User: What is the target?

Advisor: A bacterial protein of the SRPBCC family, possibly just one domain of it.

User: Here are the sequences.

Target: MIRMVKFEISEHINRPVAEVFKYIADPTKLPEWNTIVEEATPSETPVKVGTRVKQRARFLGRKIESTAEVTEHEPDKRFTTKTDRPFPLTISNAFEAEGSGTKLVVMMEGEPGGFFKVGEPILARIAKKQMQAQLDTAKELLEAQVPAER

Starting minibinder: MSEKLKENRRRANELFSIFFSLMILLEEIEEDGSNDIEKVIKYFAPLEKKMTDPEAKELAVELYEAFKKNKNTEEAFEKIVKIFEKFLDEQ

Where is the site?

Advisor: It spans the target's helical stretch from Phe115 to Glu140, strand residues Phe59 and Arg62, and loop residues including Ile36 and Leu60. All structures and binding effects here are predictions, plausible but unmeasured.

User: Take the starting minibinder as the working design. What does Ser2Ala/Leu15His/Glu27Met do?

Advisor: In binder helix 1, Ser2 hydrogen-bonds to target Glu140, Leu15 touches Ile126, and Glu27 hydrogen-bonds to the Phe115 backbone. The predicted effect is negative. His15 bonds to target Lys129, but both original hydrogen bonds disappear, which may outweigh that gain.

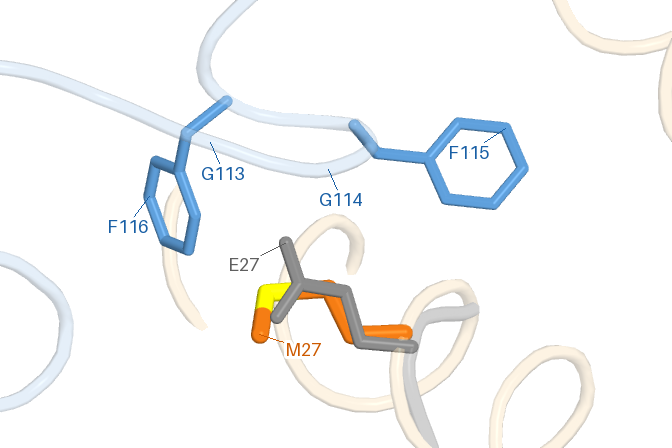
Glu27Met near target Phe115 and Phe116, with the old side chain gray, the new one orange and target residues blue. Throughout, dashed lines are the polar contacts of just the one model drawn; the text goes by what most predictions agree on, which may be fewer bonds.

User: And Phe19Ser/Glu27Lys/Glu30Asn?

Advisor: Along helix 1, Phe19 lies against target Ile122, Leu123 and Ile126, while both glutamates meet Phe115. This mutant is predicted to bind much more weakly. Ser19 reaches only Ile126, and Lys27 lacks the backbone bond. Uncovering hydrophobic surface probably contributes.

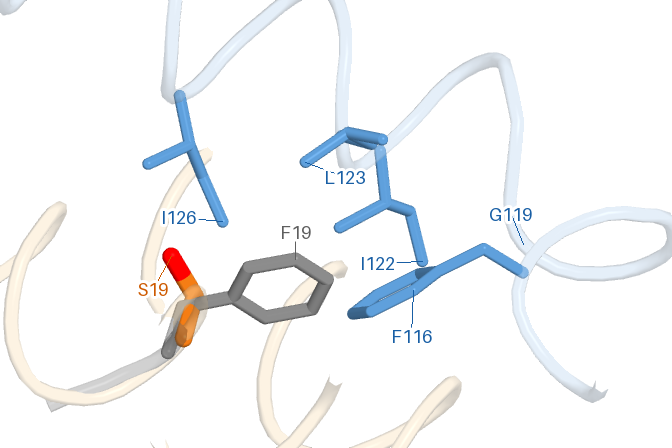
Phe19Ser beside target Ile122, Leu123 and Ile126.

User: What about Asn13Leu/Ser17Met/Thr73Arg?

Advisor: Asn13 hydrogen-bonds to target Thr35 and Gln130, Ser17 touches Phe59 and Leu60, and Thr73, in helix 4, meets Phe115. The mutant ranks about level. Leu13 keeps only a backbone bond to Gln130, Met17 retains its neighbors, and Arg73 grazes Phe115. A new salt bridge from binder Arg9 to target Glu140 may offset the losses.

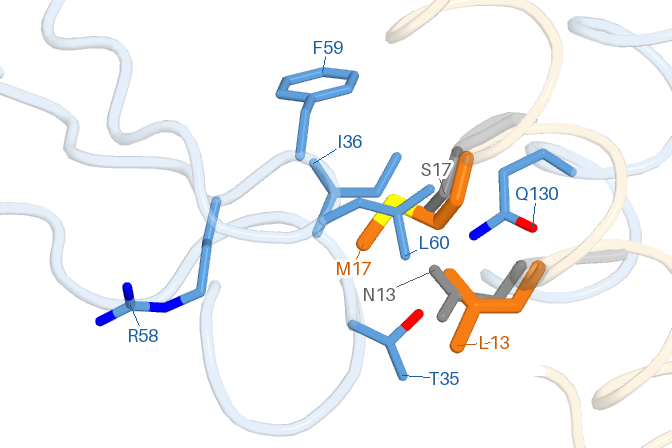
Asn13Leu/Ser17Met near target Thr35, Phe59, Leu60 and Gln130.

User: How does Phe20Trp/Met23Ile/Leu88Phe fare?

Advisor: Phe20 sits among target Phe59, Pro86, Phe116 and Leu123, and Met23 covers Phe115 and Phe116. Leu88, in helix 4, meets Arg125, Ile126 and Lys129. The modelled interaction gets far weaker. Phe88 keeps its partners, but Trp20 loses Phe59 and Leu123, and Ile23 loses Phe115, suggesting poorly matched shapes.

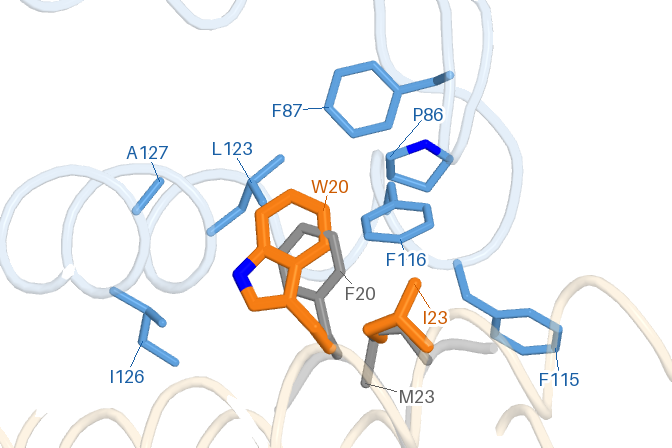
Phe20Trp/Met23Ile near target Pro86, Phe115, Phe116 and Leu123.

User: And Leu15Val/Phe84Trp/Glu85Val?

Advisor: Leu15 touches target Ile126. In helix 4, Phe84 covers Ile122 and Ile126, and Glu85 meets Ile122. Predicted affinity is essentially unchanged. Val15 and Trp84 preserve their contacts, presumably supplying similar hydrophobic cover, while Val85 only brushes the target.

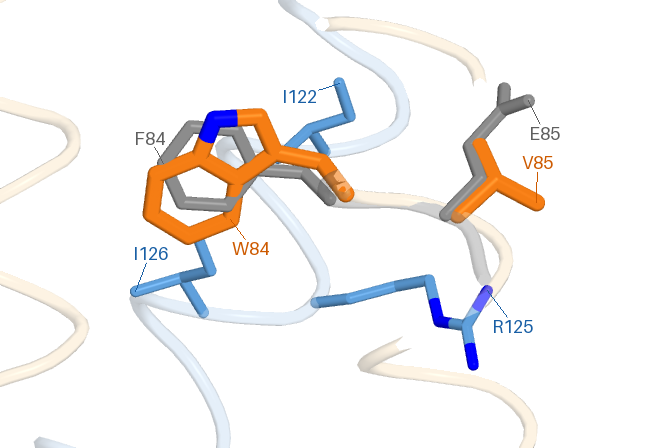
Phe84Trp/Glu85Val beside target Ile122, Arg125 and Ile126.

User: What happens with Phe20Ser/Glu27Lys/Glu28Asn?

Advisor: Phe20 occupies its hydrophobic cluster, Glu27 bonds to the target's Phe115 backbone, and Glu28 forms a salt bridge with Arg62. These edits are expected to reduce affinity sharply. Ser20 retains only Phe59, and both polar links vanish, so packing and electrostatics probably suffer together.

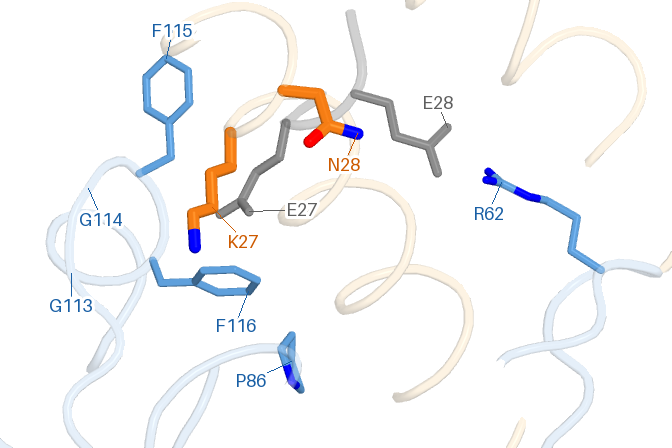
Glu27Lys/Glu28Asn near target Arg62, Phe115 and Phe116.

User: What about Met1Ser/Leu47Ile/Val81Leu?

Advisor: Met1, at the binder's tip, touches target Glu140, Leu47 in helix 2 meets Leu60, and Val81 in helix 4 meets Ile122. The mutant is predicted to bind more tightly and becomes the working design. Ser1 lets go, Ile47 keeps Leu60, and Leu81 reaches Val118 and Gly119 instead. That longer reach may help, as may a new salt bridge from binder Arg9 to target Glu140, though no edit is isolated.

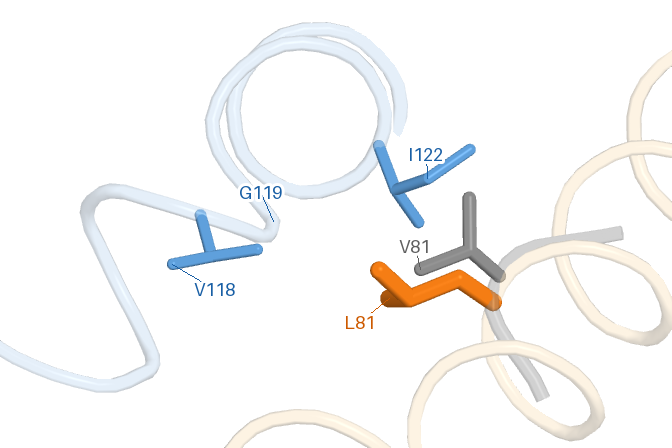
Val81Leu near target Val118, Gly119 and Ile122.

User: From there, what does Tyr43His/Phe84Leu/Leu88Phe do?

Advisor: Tyr43, in helix 2, now hydrogen-bonds to the target's Leu60 backbone, while Phe84 and Leu88 cover the helix around Ile122 and Ile126. The mutant ranks far lower. His43 drops the bond, Leu84 loses Ile126, and Phe88 loses Arg125 and Lys129, likely loosening helix 4's hold.

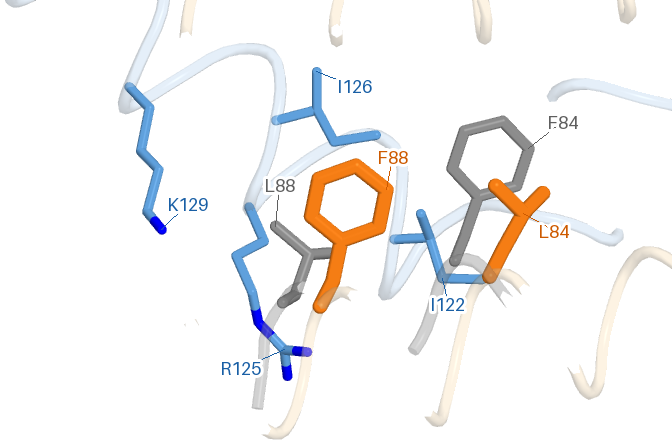
Phe84Leu/Leu88Phe beside target Ile122, Arg125, Ile126 and Lys129.

User: And Leu26Ile/Phe77Ile/Leu88Ile?

Advisor: Leu26 in helix 1 and Phe77 in helix 4 both touch target Phe115, with Phe77 also meeting Val118. Leu88's backbone bonds to Arg125. The modelled interaction gets weaker. Ile26 keeps Phe115, but Ile77 loses Val118, and Ile88 loses Lys129 and the bond. Isoleucine's branching near the backbone may fit these spots poorly.

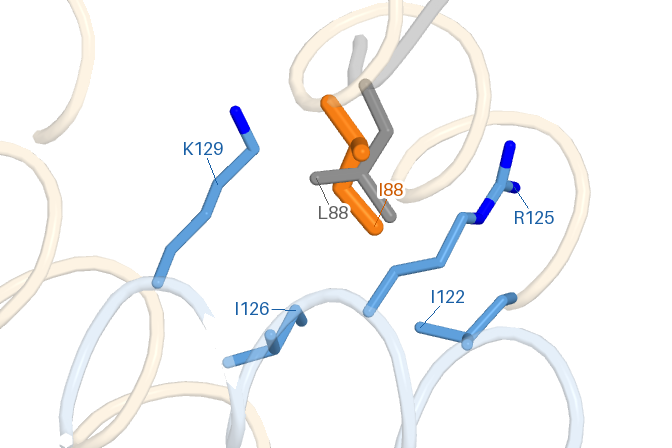
Leu88Ile near target Ile122, Arg125, Ile126 and Lys129.

User: How about Phe19Lys/Glu27Asn/Leu88Asn?

Advisor: Phe19 and Leu88 both cover target Ile122 and Ile126, and Glu27 bonds to the Phe115 backbone. The predicted effect is strongly negative. Lys19 retains only Ile126, Asn27 shifts to Phe116 without the bond, and Asn88 has no lasting contact. Polar groups seem ill suited to the hydrophobic patch around Ile122.

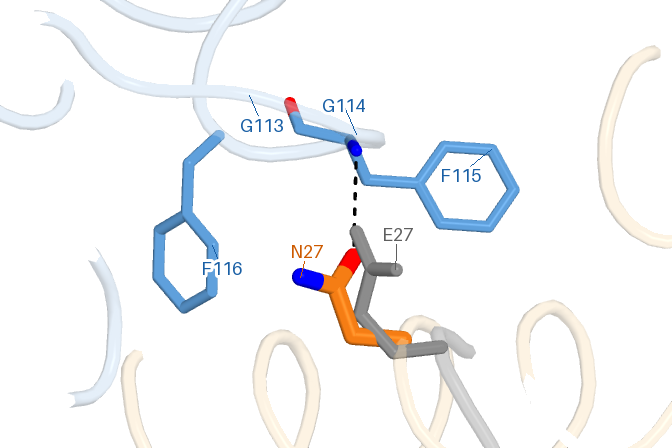
Glu27Asn near target Gly114, Phe115 and Phe116.

User: What does Arg9Met/Asn13Met/Leu26Tyr do?

Advisor: In helix 1, Arg9 pairs with target Glu140, Asn13 bonds to Gln130, and Leu26 touches Phe115. Much weaker binding is predicted. Met9 cannot form the salt bridge, Met13 adds Thr35 and Ile36, and Tyr26 adds Gly114. Binder Glu27 also loses its backbone bond, so the lost polar links plausibly outweigh the added packing.

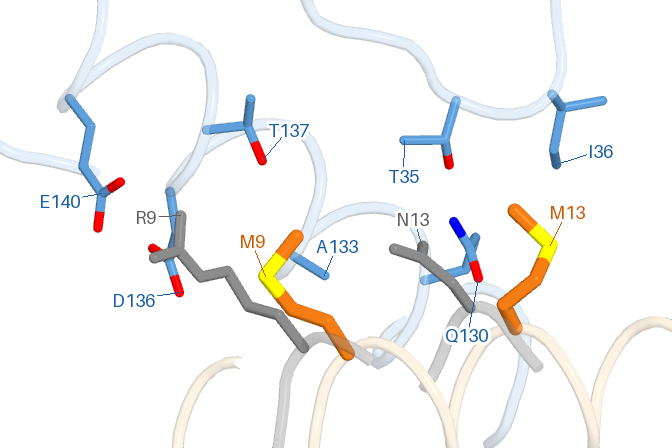
Arg9Met/Asn13Met near target Thr35, Ile36, Gln130 and Glu140.

User: And Lys50Glu/Phe84Gly/Leu88Ile?

Advisor: Lys50, in helix 2, touches target Leu60, while Phe84 and Leu88 share Ile122 and Ile126. A large drop in affinity is expected. Glu50 disengages, Gly84 scarcely reaches Ile122, and Ile88 keeps just Ile122 and Arg125. Glycine probably leaves a gap and may destabilize the helix.

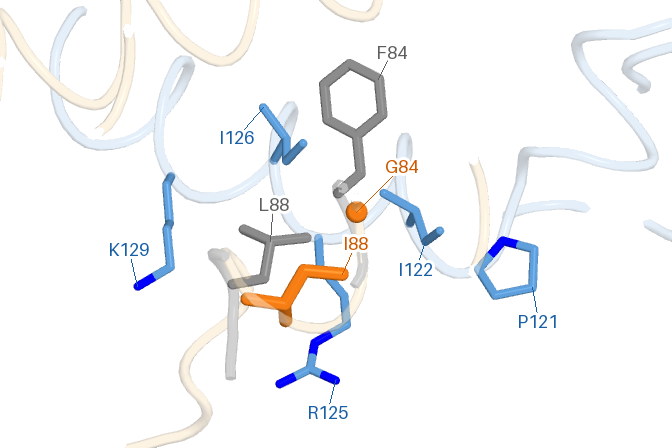
Phe84Gly/Leu88Ile beside target Ile122, Arg125 and Ile126.

User: What about Phe16Thr/Ser21Gln/Tyr43Gln?

Advisor: Phe16, in helix 1, nestles among target Ile36, Phe59, Ile126, Ala127 and Gln130. Ser21 touches Phe59 and Arg62, and Tyr43 bonds to Leu60. This mutant ranks much lower. Thr16 only hydrogen-bonds to Gln130, Gln21 bonds to the Phe59 backbone, and Gln43 disengages. The new bonds apparently cannot replace the aromatic packing.

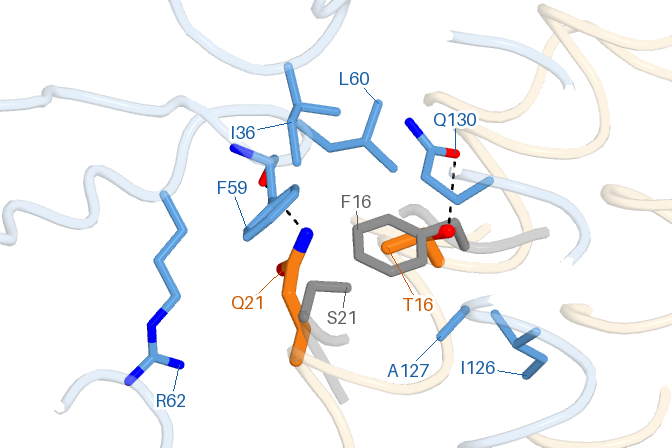
Phe16Thr/Ser21Gln near target Ile36, Phe59, Arg62 and Gln130.

User: How does Phe19Trp/Ser21Asp/Met23Val fare?

Advisor: Phe19 covers target Ile122, Leu123 and Ile126, Ser21 meets Phe59 and Arg62, and Met23 touches Phe115 and Phe116. It is predicted to bind more weakly. Trp19 adds Gly119, Asp21 trades Phe59 for a bond to the Gly61 backbone, and Val23 keeps its partners. Binder Tyr43 and Lys50 lose their links to target Leu60, but the contacts offer no clear explanation.

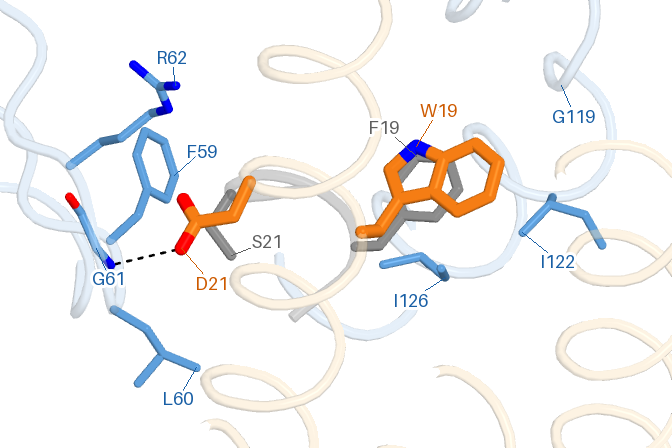
Phe19Trp/Ser21Asp near target Phe59, Gly61, Gly119 and Ile122.

User: And Ser17Gln/Phe20Met/Ala56Val?

Advisor: Ser17 touches target Leu60, and Phe20 meets Phe59, Pro86, Phe116 and Leu123. Ala56, in helix 3, has no stable target contact. The edits are expected to enhance affinity, making this the working design. Gln17 reaches Ile36 and bonds to the Leu60 backbone, Met20 keeps Phe59 and Phe116, and Val56 stays off the interface. Glutamine's reach and methionine's flexibility may improve the fit, though their shares are unknown.

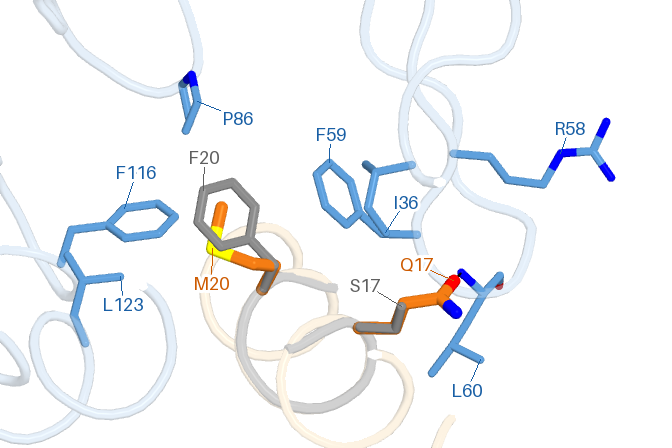
Ser17Gln/Phe20Met near target Ile36, Phe59, Leu60 and Phe116.

User: On that design, what does Phe19Ile/Met20His/Leu81Ser do?

Advisor: Phe19 and Leu81 share target Ile122, Leu81 also covers Val118 and Gly119, and Met20 touches Phe59 and Phe116. The modelled interaction weakens greatly. Ile19 loses Ile122, His20 swaps Phe116 for Pro86, and Ser81 merely skims Ile122. Reduced hydrophobic cover is the likely cause.

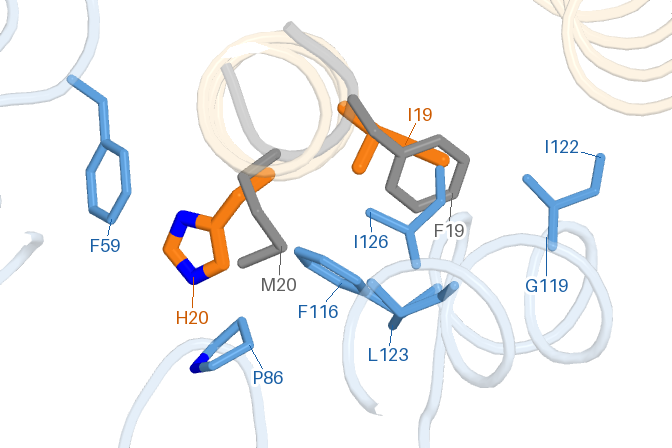
Phe19Ile/Met20His near target Phe59, Pro86, Phe116 and Ile122.

User: What about Ser21Leu/Lys57Ala/Phe77Leu?

Advisor: Ser21 now touches target Phe59 and Leu60, Phe77 meets Phe115 and Val118, and Lys57 in helix 3 is off the interface. The predicted effect is neutral, so the working design stays. Leu21 exchanges Phe59 for Arg62, Ala57 stays clear, and Leu77 keeps both partners, suggesting that an aromatic ring is optional there.

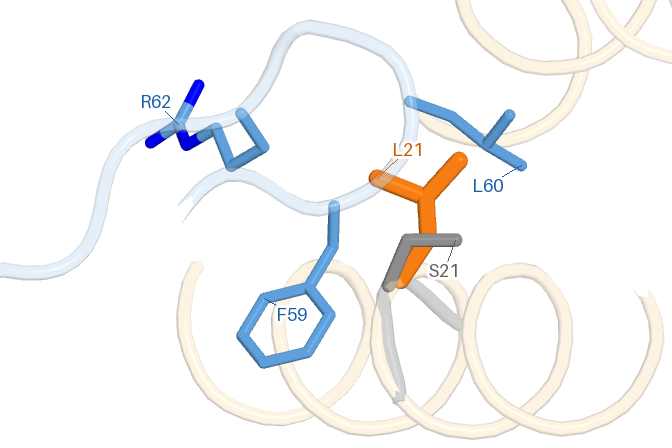
Ser21Leu beside target Phe59, Leu60 and Arg62.

User: Which design is best overall?

Advisor: The one carrying Met1Ser/Ser17Gln/Phe20Met/Leu47Ile/Ala56Val/Val81Leu. It ranks far higher than the start, with a confidently predicted interface.

Final minibinder: SSEKLKENRRRANELFQIFMSLMILLEEIEEDGSNDIEKVIKYFAPIEKKMTDPEVKELAVELYEAFKKNKNTEEAFEKILKIFEKFLDEQ

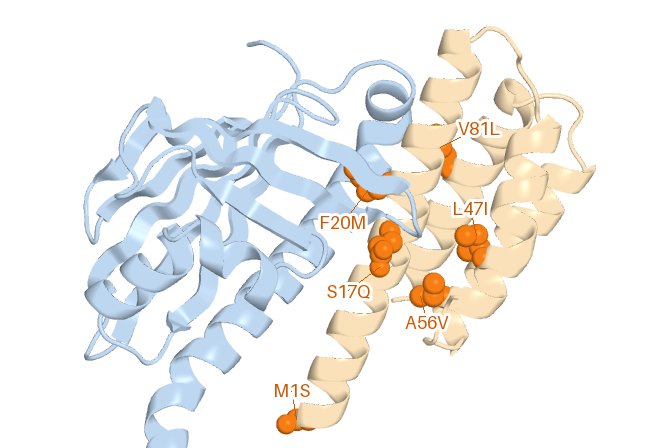
The final complex, with the target pale blue, the binder pale orange and side chains that differ from the start as orange spheres.

User: What does this target want from a binder?

Advisor: The predictions favor broad hydrophobic cover from binder helices 1 and 4, although grouped edits leave each position's role an inference. That means phenylalanine at 16 and 19, methionine at 20 and 23, leucine at 81 and 88, and a large aromatic at 84. Together they cover target Phe59, Phe115, Phe116, Val118, Ile122 and Ile126. Position 77 appears to accept phenylalanine or leucine.

Around that core, they favor binder Arg9 and Glu28 pairing with target Glu140 and Arg62, and binder Gln17 and Glu27 bonding to the backbones of target Leu60 and Phe115. They argue against small or polar residues in the core, tryptophan at 19 or 20, and replacing Glu27 or Leu88.